Student: The target is ribosome-binding factor A from Candidatus Limadaptatus. Its site combines helices, strands and loops, with hydrophobic patches bordered by charged residues.

The target sequence is: MKIKFERINSELRKQISLVIGSEMKDPRVSERIVGVTKVSVTPDLRFAKVYLSVFGEDREEIFSVIKSSAGFIRARLRERVDMRLVPELHFVLDNTEQRAAGIEKILAGLDIPKEDDGSDDGE

The starting minibinder, 66 residues in three helices, is: SLYSPYEVLRLILIYLAIQGGEDFVKRNIPLILRELQEVIRRRKGPMSIREIKEEAERIIRAVEAQ

The two are predicted to dock like this:
Amino acid sequence: MKIKFERINSELRKQISLVIGSEMKDPRVSERIVGVTKVSVTPDLRFAKVYLSVFGEDREEIFSVIKSSAGFIRARLRERVDMRLVPELHFVLDNTEQRAAGIEKILAGLDIPKEDDGSDDGE
Amino acid sequence: SLYSPYEVLRLILIYLAIQGGEDFVKRNIPLILRELQEVIRRRKGPMSIREIKEEAERIIRAVEAQ
């Protein structure tokens, strides 16, 4: 059923996110916020387009590091997903930017403490 | 590096918008607000990016379990 592809895409998105976020040890990746916004697997399950969003500076460098690690990420996926065929990963940098509409409005509605949580010597 | 309370919440929200997709934050604002206040309440000091990512992933799971 076509819902099967939505489930596959969703599971791949989750597992690729976990590999990138917790199993890649390169500081250029591990010290940045990188997300997988979308995964689109081909109907024959041979390829998956993986949309990455990289927050902050040097987005192209960080994207290039992740892209060059596609084989590592795919190998880790084999251990994390219950699929007979793990698709080959093709990364695309998502240029919608991290302009999550309304983030600043959401923040304005929170009661956020200032830098007083270590007031021992917070002069 | 370590991040102040405002920066923590901002980075968590950015991560949620990226990882959950464009509508995730919009659909789940009340739950996300509660979770963000809990992050601040439980915080023991400045947080690293690794800790921020862990909290954001926890929030995603908590919201998706609803």
């Amino acid at each position: 059923m076509k819902i099967k592809f939505e489930r596959i895409n969703s599971e791949l998105r989750k597992q690729i996110s976990l590999v990138i976020g917790s199993e890649m040890k390169d500081p250029r990746v591990s010290e940045r916020i990188v997300g997988v916004t979308k995964v689109s697997v081909t109907p024959d399950l041979r390829f998956a387009k993986v949309y990455l969003s990289v927050f902050g500076e040097d987005r192209e460098e960080i994207f290039s590091v992740i892209k060059s690690s596609a084989g590592f990420i795919r190998a880790r996926l084999r251990e994390r997903v219950d699929m007979r065929l793990v698709p080959e990963l093709h990364f695309v940098l998502d240029n919608t930017e991290q302009r999550a509409a309304g983030i600043e409005k959401i923040l304005a509605g929170l009661d956020i403490p200032k830098e007083d949580d270590g007031s021992d010597d917070g002069e | 590096s370590l991040y102040s309370p405002y920066e923590v919440l901002r980075l968590i929200l950015i991560y949620l918008a990226i990882q959950g997709g464009e509508d995730f934050v919009k659909r789940n604002i009340p739950l996300i607000l509660r979770e963000l206040q809990e992050v601040i309440r439980r915080r023991k000091g400045p947080m690293s990016i690794r800790e921020i990512k862990e909290e954001a992933e926890r929030i995603i799971r908590a919201v998706e379990a609803q």

Tutor: All the structures and binding effects we discuss are computed, not measured.

Student: The first trial makes L13P and K53A in the binder. L13, in helix 1, rests against target I103, I106 and L107. K53, in helix 3, touches target I33 and hydrogen-bonds to the backbone of target S30 and R32. Is this variant worse at binding than the start?

Tutor: Yes, it is predicted to be worse, so the start remains the incumbent, our best design so far. No reliable bound arrangement emerges. Proline may disrupt the helix, while alanine cannot supply lysine's hydrogen bonds.

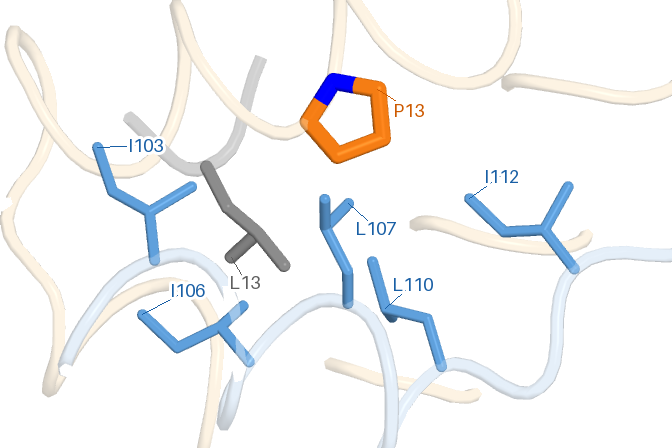
L13P near target I103, I106 and L107, with the old side chain gray, the new one orange and target residues blue. Only one of the repeated predictions is pictured each time, with dashes for its possible hydrogen bonds; some don't hold up in repeat predictions, and the text doesn't count them.

Student: G20E and E57Q change positions in helices 1 and 3 that lack steady target contacts. Does this variant hold on more tightly?

Tutor: Seemingly yes, by a large predicted margin, and it becomes the incumbent. E20 forms a salt bridge with target R13, Q57 meets target L18, and binder K53 gains contact with target G21. Together the changes probably anchor the binder along this target helix.

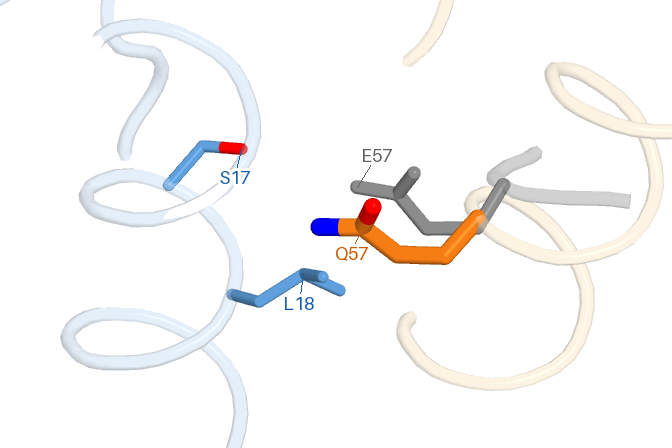
E57Q beside target S17 and L18.

Student: Suppose the incumbent acquires R10N and I40V. R10, in helix 1, salt-bridges to target E104 and touches target L107; I40, in helix 2, now has no stable partner. Which way would binding move?

Tutor: Downward, most likely, so neither is kept. N10 still touches target L107 and V40 reaches target P113, but the salt bridge disappears, which may explain the decline.

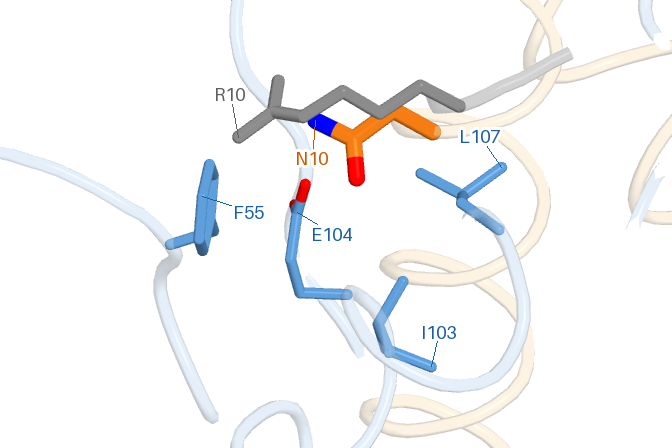
R10N near target E104 and L107.

Student: Predict how Y6F with L33R shifts affinity. Y6, in helix 1, grazes target L107, and L33, in helix 2, lies against target L110.

Tutor: Downward; affinity likely drops, and the incumbent stays. F6 contacts target L107, and R33 still meets target L110. Putting a charge against that leucine may be costly, though the loss of tyrosine's hydroxyl could also matter.

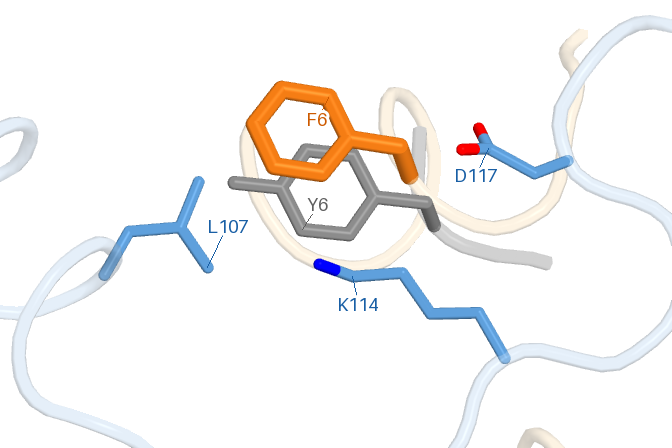
Y6F near target L107, K114 and D117.

Student: R10Y and I14L replace the arginine paired with target E104 and a helix 1 isoleucine touching target F55 and I103. Is this variant worse than the incumbent?

Tutor: Yes, predicted binding is worse. Y10 lies against target A100, I103 and L107, and L14 keeps the same partners, but the binder shifts. Both salt bridges, to target E104 and R13, vanish, as do binder Q19's hydrogen bonds. Extra hydrophobic contact apparently cannot compensate.

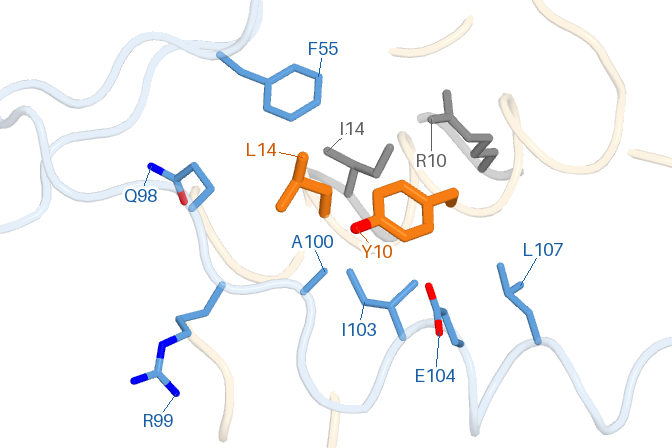
R10Y and I14L near target F55, I103, E104 and L107.

Student: What about I18F with Q57N? I18, in helix 1, touches target F55 and hydrogen-bonds through its backbone to target R99; Q57 touches target L18. Is the hold tighter?

Tutor: Seemingly not; the predicted grip loosens greatly. F18 meets target V34, G35, S53 and R99, while N57 only brushes target S22. Three links to the target go: binder Q19 to V36, binder E20 to R13, and binder K53 to G21. A bulkier ring and shorter amide may together unseat this region.

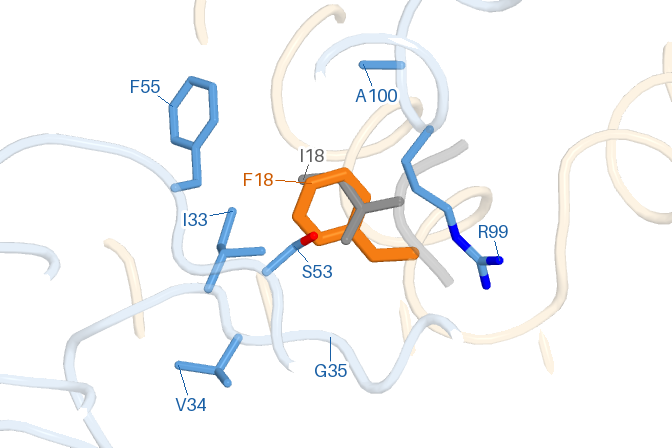
I18F among target V34, G35, S53, F55 and R99.

Student: If Q57K alone replaces the glutamine against target L18, where would binding go?

Tutor: Far downward, most likely. K57 finds no steady partner, and those same three links disappear. Lysine may be repelled by the nearby target R13 and K14, whereas glutamine seems to offer the necessary reach without a charge.

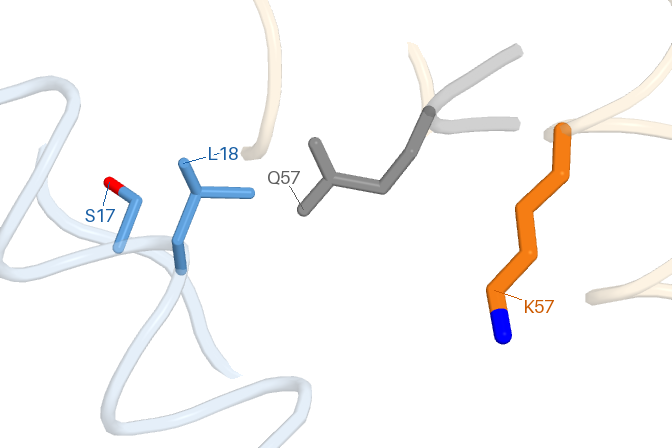
Q57K beside target S17 and L18.

Student: Predict the effect of L13Y with V25A. L13 now contacts target I103 and L107, while V25, in helix 2, skims target I106.

Tutor: Affinity likely drops steeply. Y13 contacts target I103 and I106 but leaves L107, and A25 has no lasting contact. Despite gains elsewhere, including binder I29 against target I106, binder Q57 loses target L18. Tyrosine may be too bulky here, though its effect is not isolated.

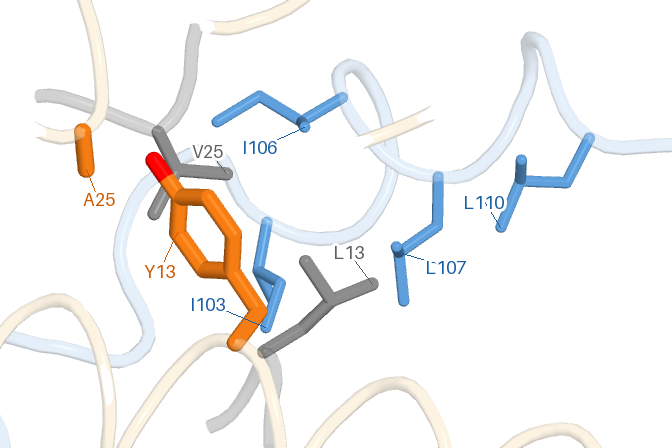
L13Y and V25A near target I103, I106, L107 and L110.

Student: I14T changes only the isoleucine against target F55 and I103. Is this variant worse at binding?

Tutor: Yes, far worse in the prediction. T14 keeps target F55 but loses I103, and the links to target V36 and G21 also go. Smaller, more polar threonine probably cannot span the two hydrophobic side chains.

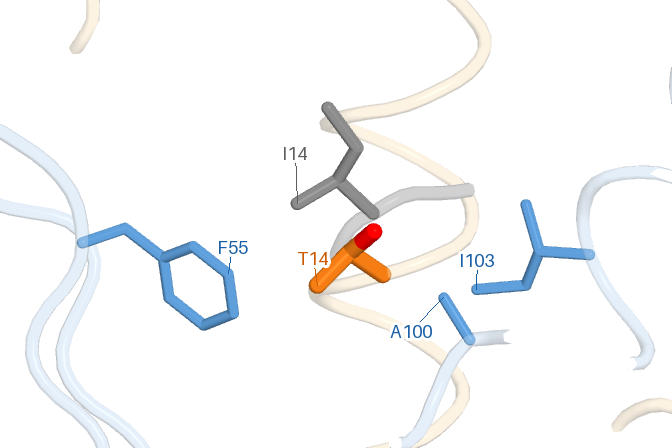
I14T near target F55, A100 and I103.

Student: Does a variant with I29F and E64Q hold on more tightly? I29, in helix 2, touches target L110, and E64, in helix 3, salt-bridges to target K14.

Tutor: Seemingly not; its modelled grip stays similar, and the incumbent remains. F29 touches target I106 as well as L110, binder K53 gains contact with target R32, and Q64 loses the salt bridge. Gains and losses may cancel.

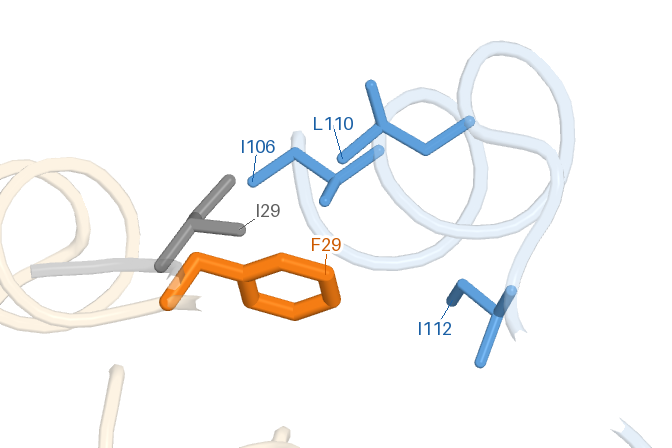
I29F near target I106, L110 and I112.

Student: Suppose the incumbent takes I14M and Q57E, changing the isoleucine on target F55 and I103 and the glutamine on target L18. Which way would binding move?

Tutor: Sharply downward, most likely. M14 retains both partners, but E57 has none, and the links to target V36, R13 and G21 go, despite new contacts elsewhere. The resemblance to Q57K suggests that neither charge suits position 57, although methionine may contribute.

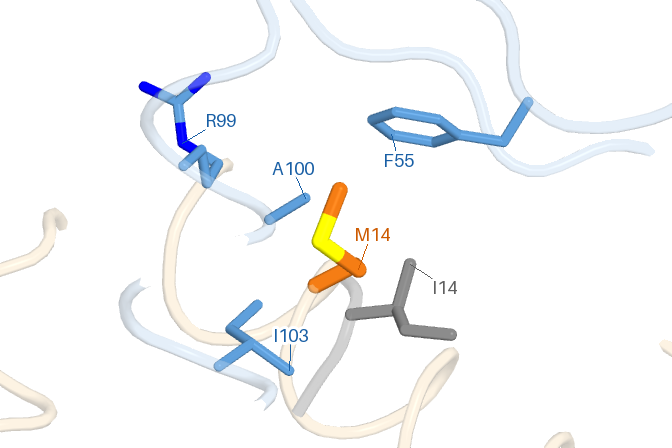
I14M near target F55 and I103.

Student: Predict the shift from I18F alone, replacing the isoleucine that touches target F55 and bonds through its backbone to target R99.

Tutor: Downward; affinity likely falls. F18 contacts target S53, F55 and A100, but the hydrogen bond is gone, perhaps because the ring displaces the backbone. The larger drop alongside Q57N suggests that shortening glutamine carries its own cost.

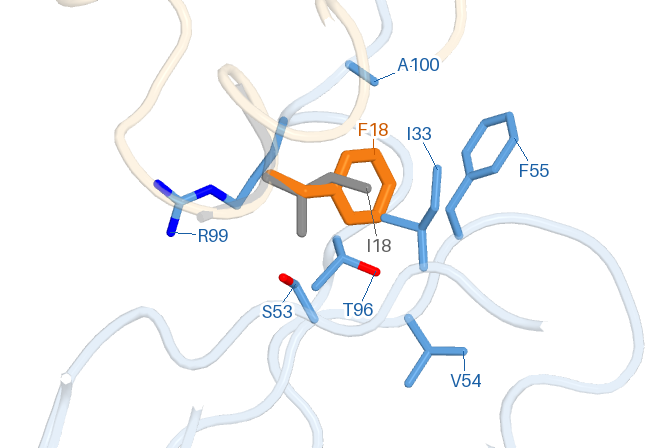
I18F among target S53, F55, R99 and A100.

Student: G21F and K44A both fall in binder loops. Binder G21 lightly touches target R99, and K44 has no regular contact. Is this variant worse than the incumbent?

Tutor: Yes, it is predicted to be much worse, with no dependable placement on the target and thus no contacts to explain why. Glycine may allow a turn between helices that phenylalanine strains, but K44A cannot be excluded.

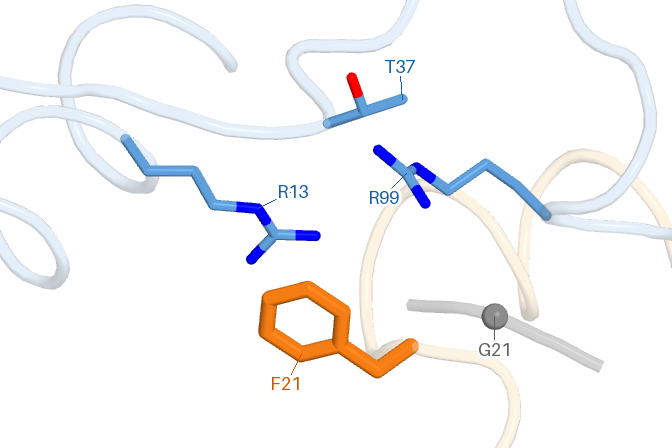
G21F near target R13, T37 and R99.

Student: L13V shortens the leucine lying on target I103 and L107. Does it hold on more tightly?

Tutor: Seemingly not; the computed grip loosens. V13 touches target L107 and L110 but loses I103, and binder K53 leaves target G21. Valine's shorter reach and weaker preference for helices may both count against it.

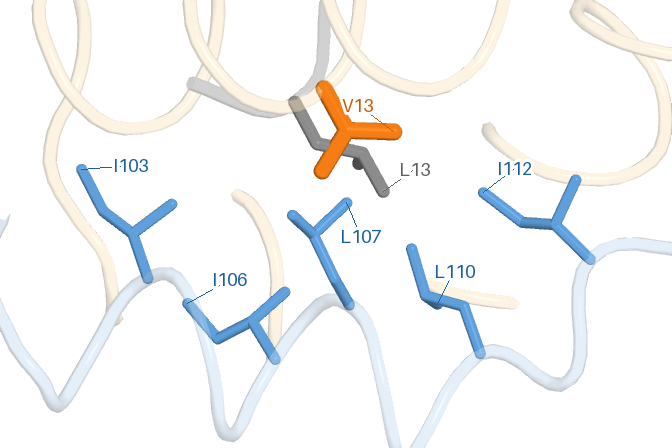
L13V near target I103, L107 and L110.

Student: If E64D shortens the glutamate paired with target K14, where would binding move?

Tutor: Upward, most likely, and this becomes the incumbent. D64 keeps the same salt bridge, so the contacts alone do not explain the gain. A shorter side chain may lose less freedom when it pairs.

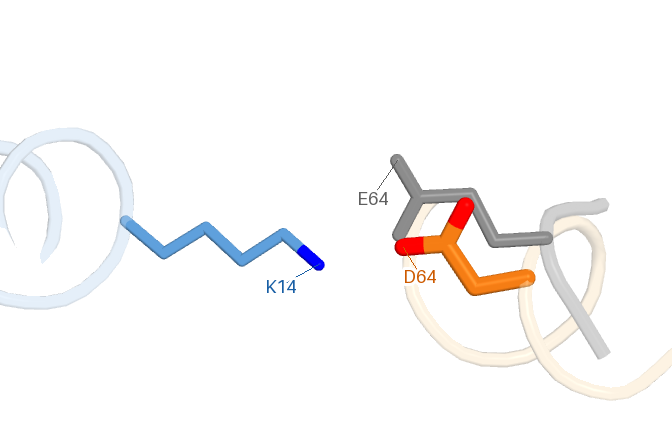
E64D beside target K14.

Student: Predict the direction for S4R with A17S. S4, in the opening loop, has no steady partner. A17, in helix 1, nestles against target A100 and I103, its backbone hydrogen-bonded to target R99.

Tutor: Downward; affinity likely drops a long way. R4 only grazes target E115, D116 and D117, and S17 just brushes target R99. The binder shifts, gaining contacts through Y6 and Q37 but losing others through I18, E22 and K26. Serine's hydroxyl may fit poorly in alanine's snug nonpolar space.

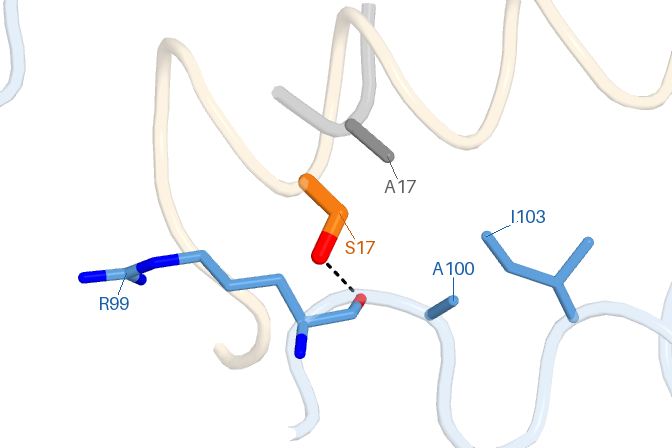
A17S near target R99, A100 and I103.

Student: Now S4R comes with L36F, in helix 2. Neither old residue steadily touches the target in the incumbent. Is this variant worse at binding?

Tutor: No, it is predicted to be better and becomes the incumbent. Binder R4 and P5 meet target E115, and binder Y6 gains target I112 and K114, while binder L11 loses target I33. Arginine may suit this acidic tail, and F36, still without steady target contact, may act within the binder. Neither earns sole credit, but the result points toward A17S as the earlier liability.

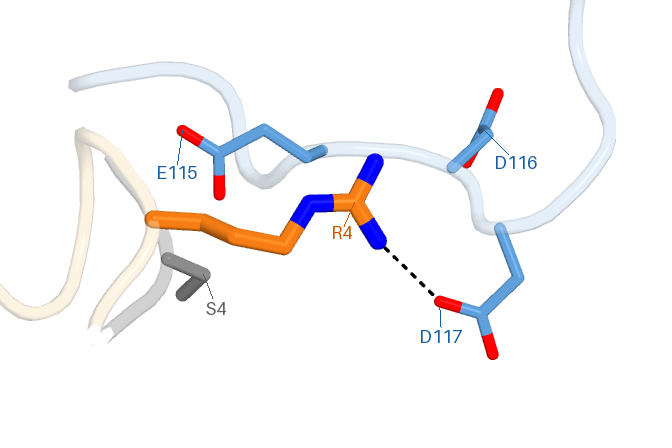
S4R near target E115, D116 and D117.

Student: Which design is best overall?

Tutor: The one carrying S4R, G20E, L36F, E57Q and E64D. It is predicted to bind far better than the start, with a confidently modelled interface.

Its sequence is: SLYRPYEVLRLILIYLAIQEGEDFVKRNIPLILREFQEVIRRRKGPMSIREIKEEAQRIIRAVDAQ

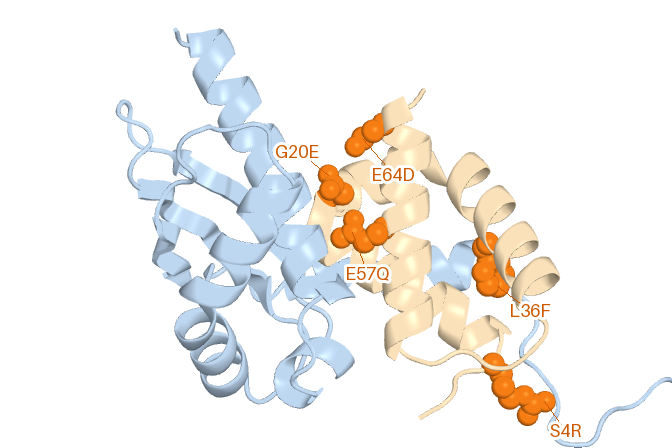
The final complex, with the target pale blue, the binder pale orange and side chains that differ from the start as orange spheres.

Student: What does this target want from a binder?

Tutor: The predictions favor a closely fitted hydrophobic face on helix 1, with binder L13, I14, A17 and I18 covering target F55, A100, I103 and L107. Shape seems to matter as much as hydrophobicity: valine at 13, threonine at 14 and phenylalanine at 18 each lower predicted binding on their own.

Around that face, they favor complementary charges, with binder R10 facing target E104, and binder E20 and D64 facing target R13 and K14. At position 57 they favor neutral glutamine against target L18, and every variant with a charge or shorter amide there fares far worse. Binder K53 supplies hydrogen bonds to the target backbone, while R4 and F36 are favored as a pair.

Less certainly, since the evidence comes from paired changes, the predictions argue against proline or tyrosine at binder position 13, a polar group at 17, bulk at 21 and a positive charge at 33.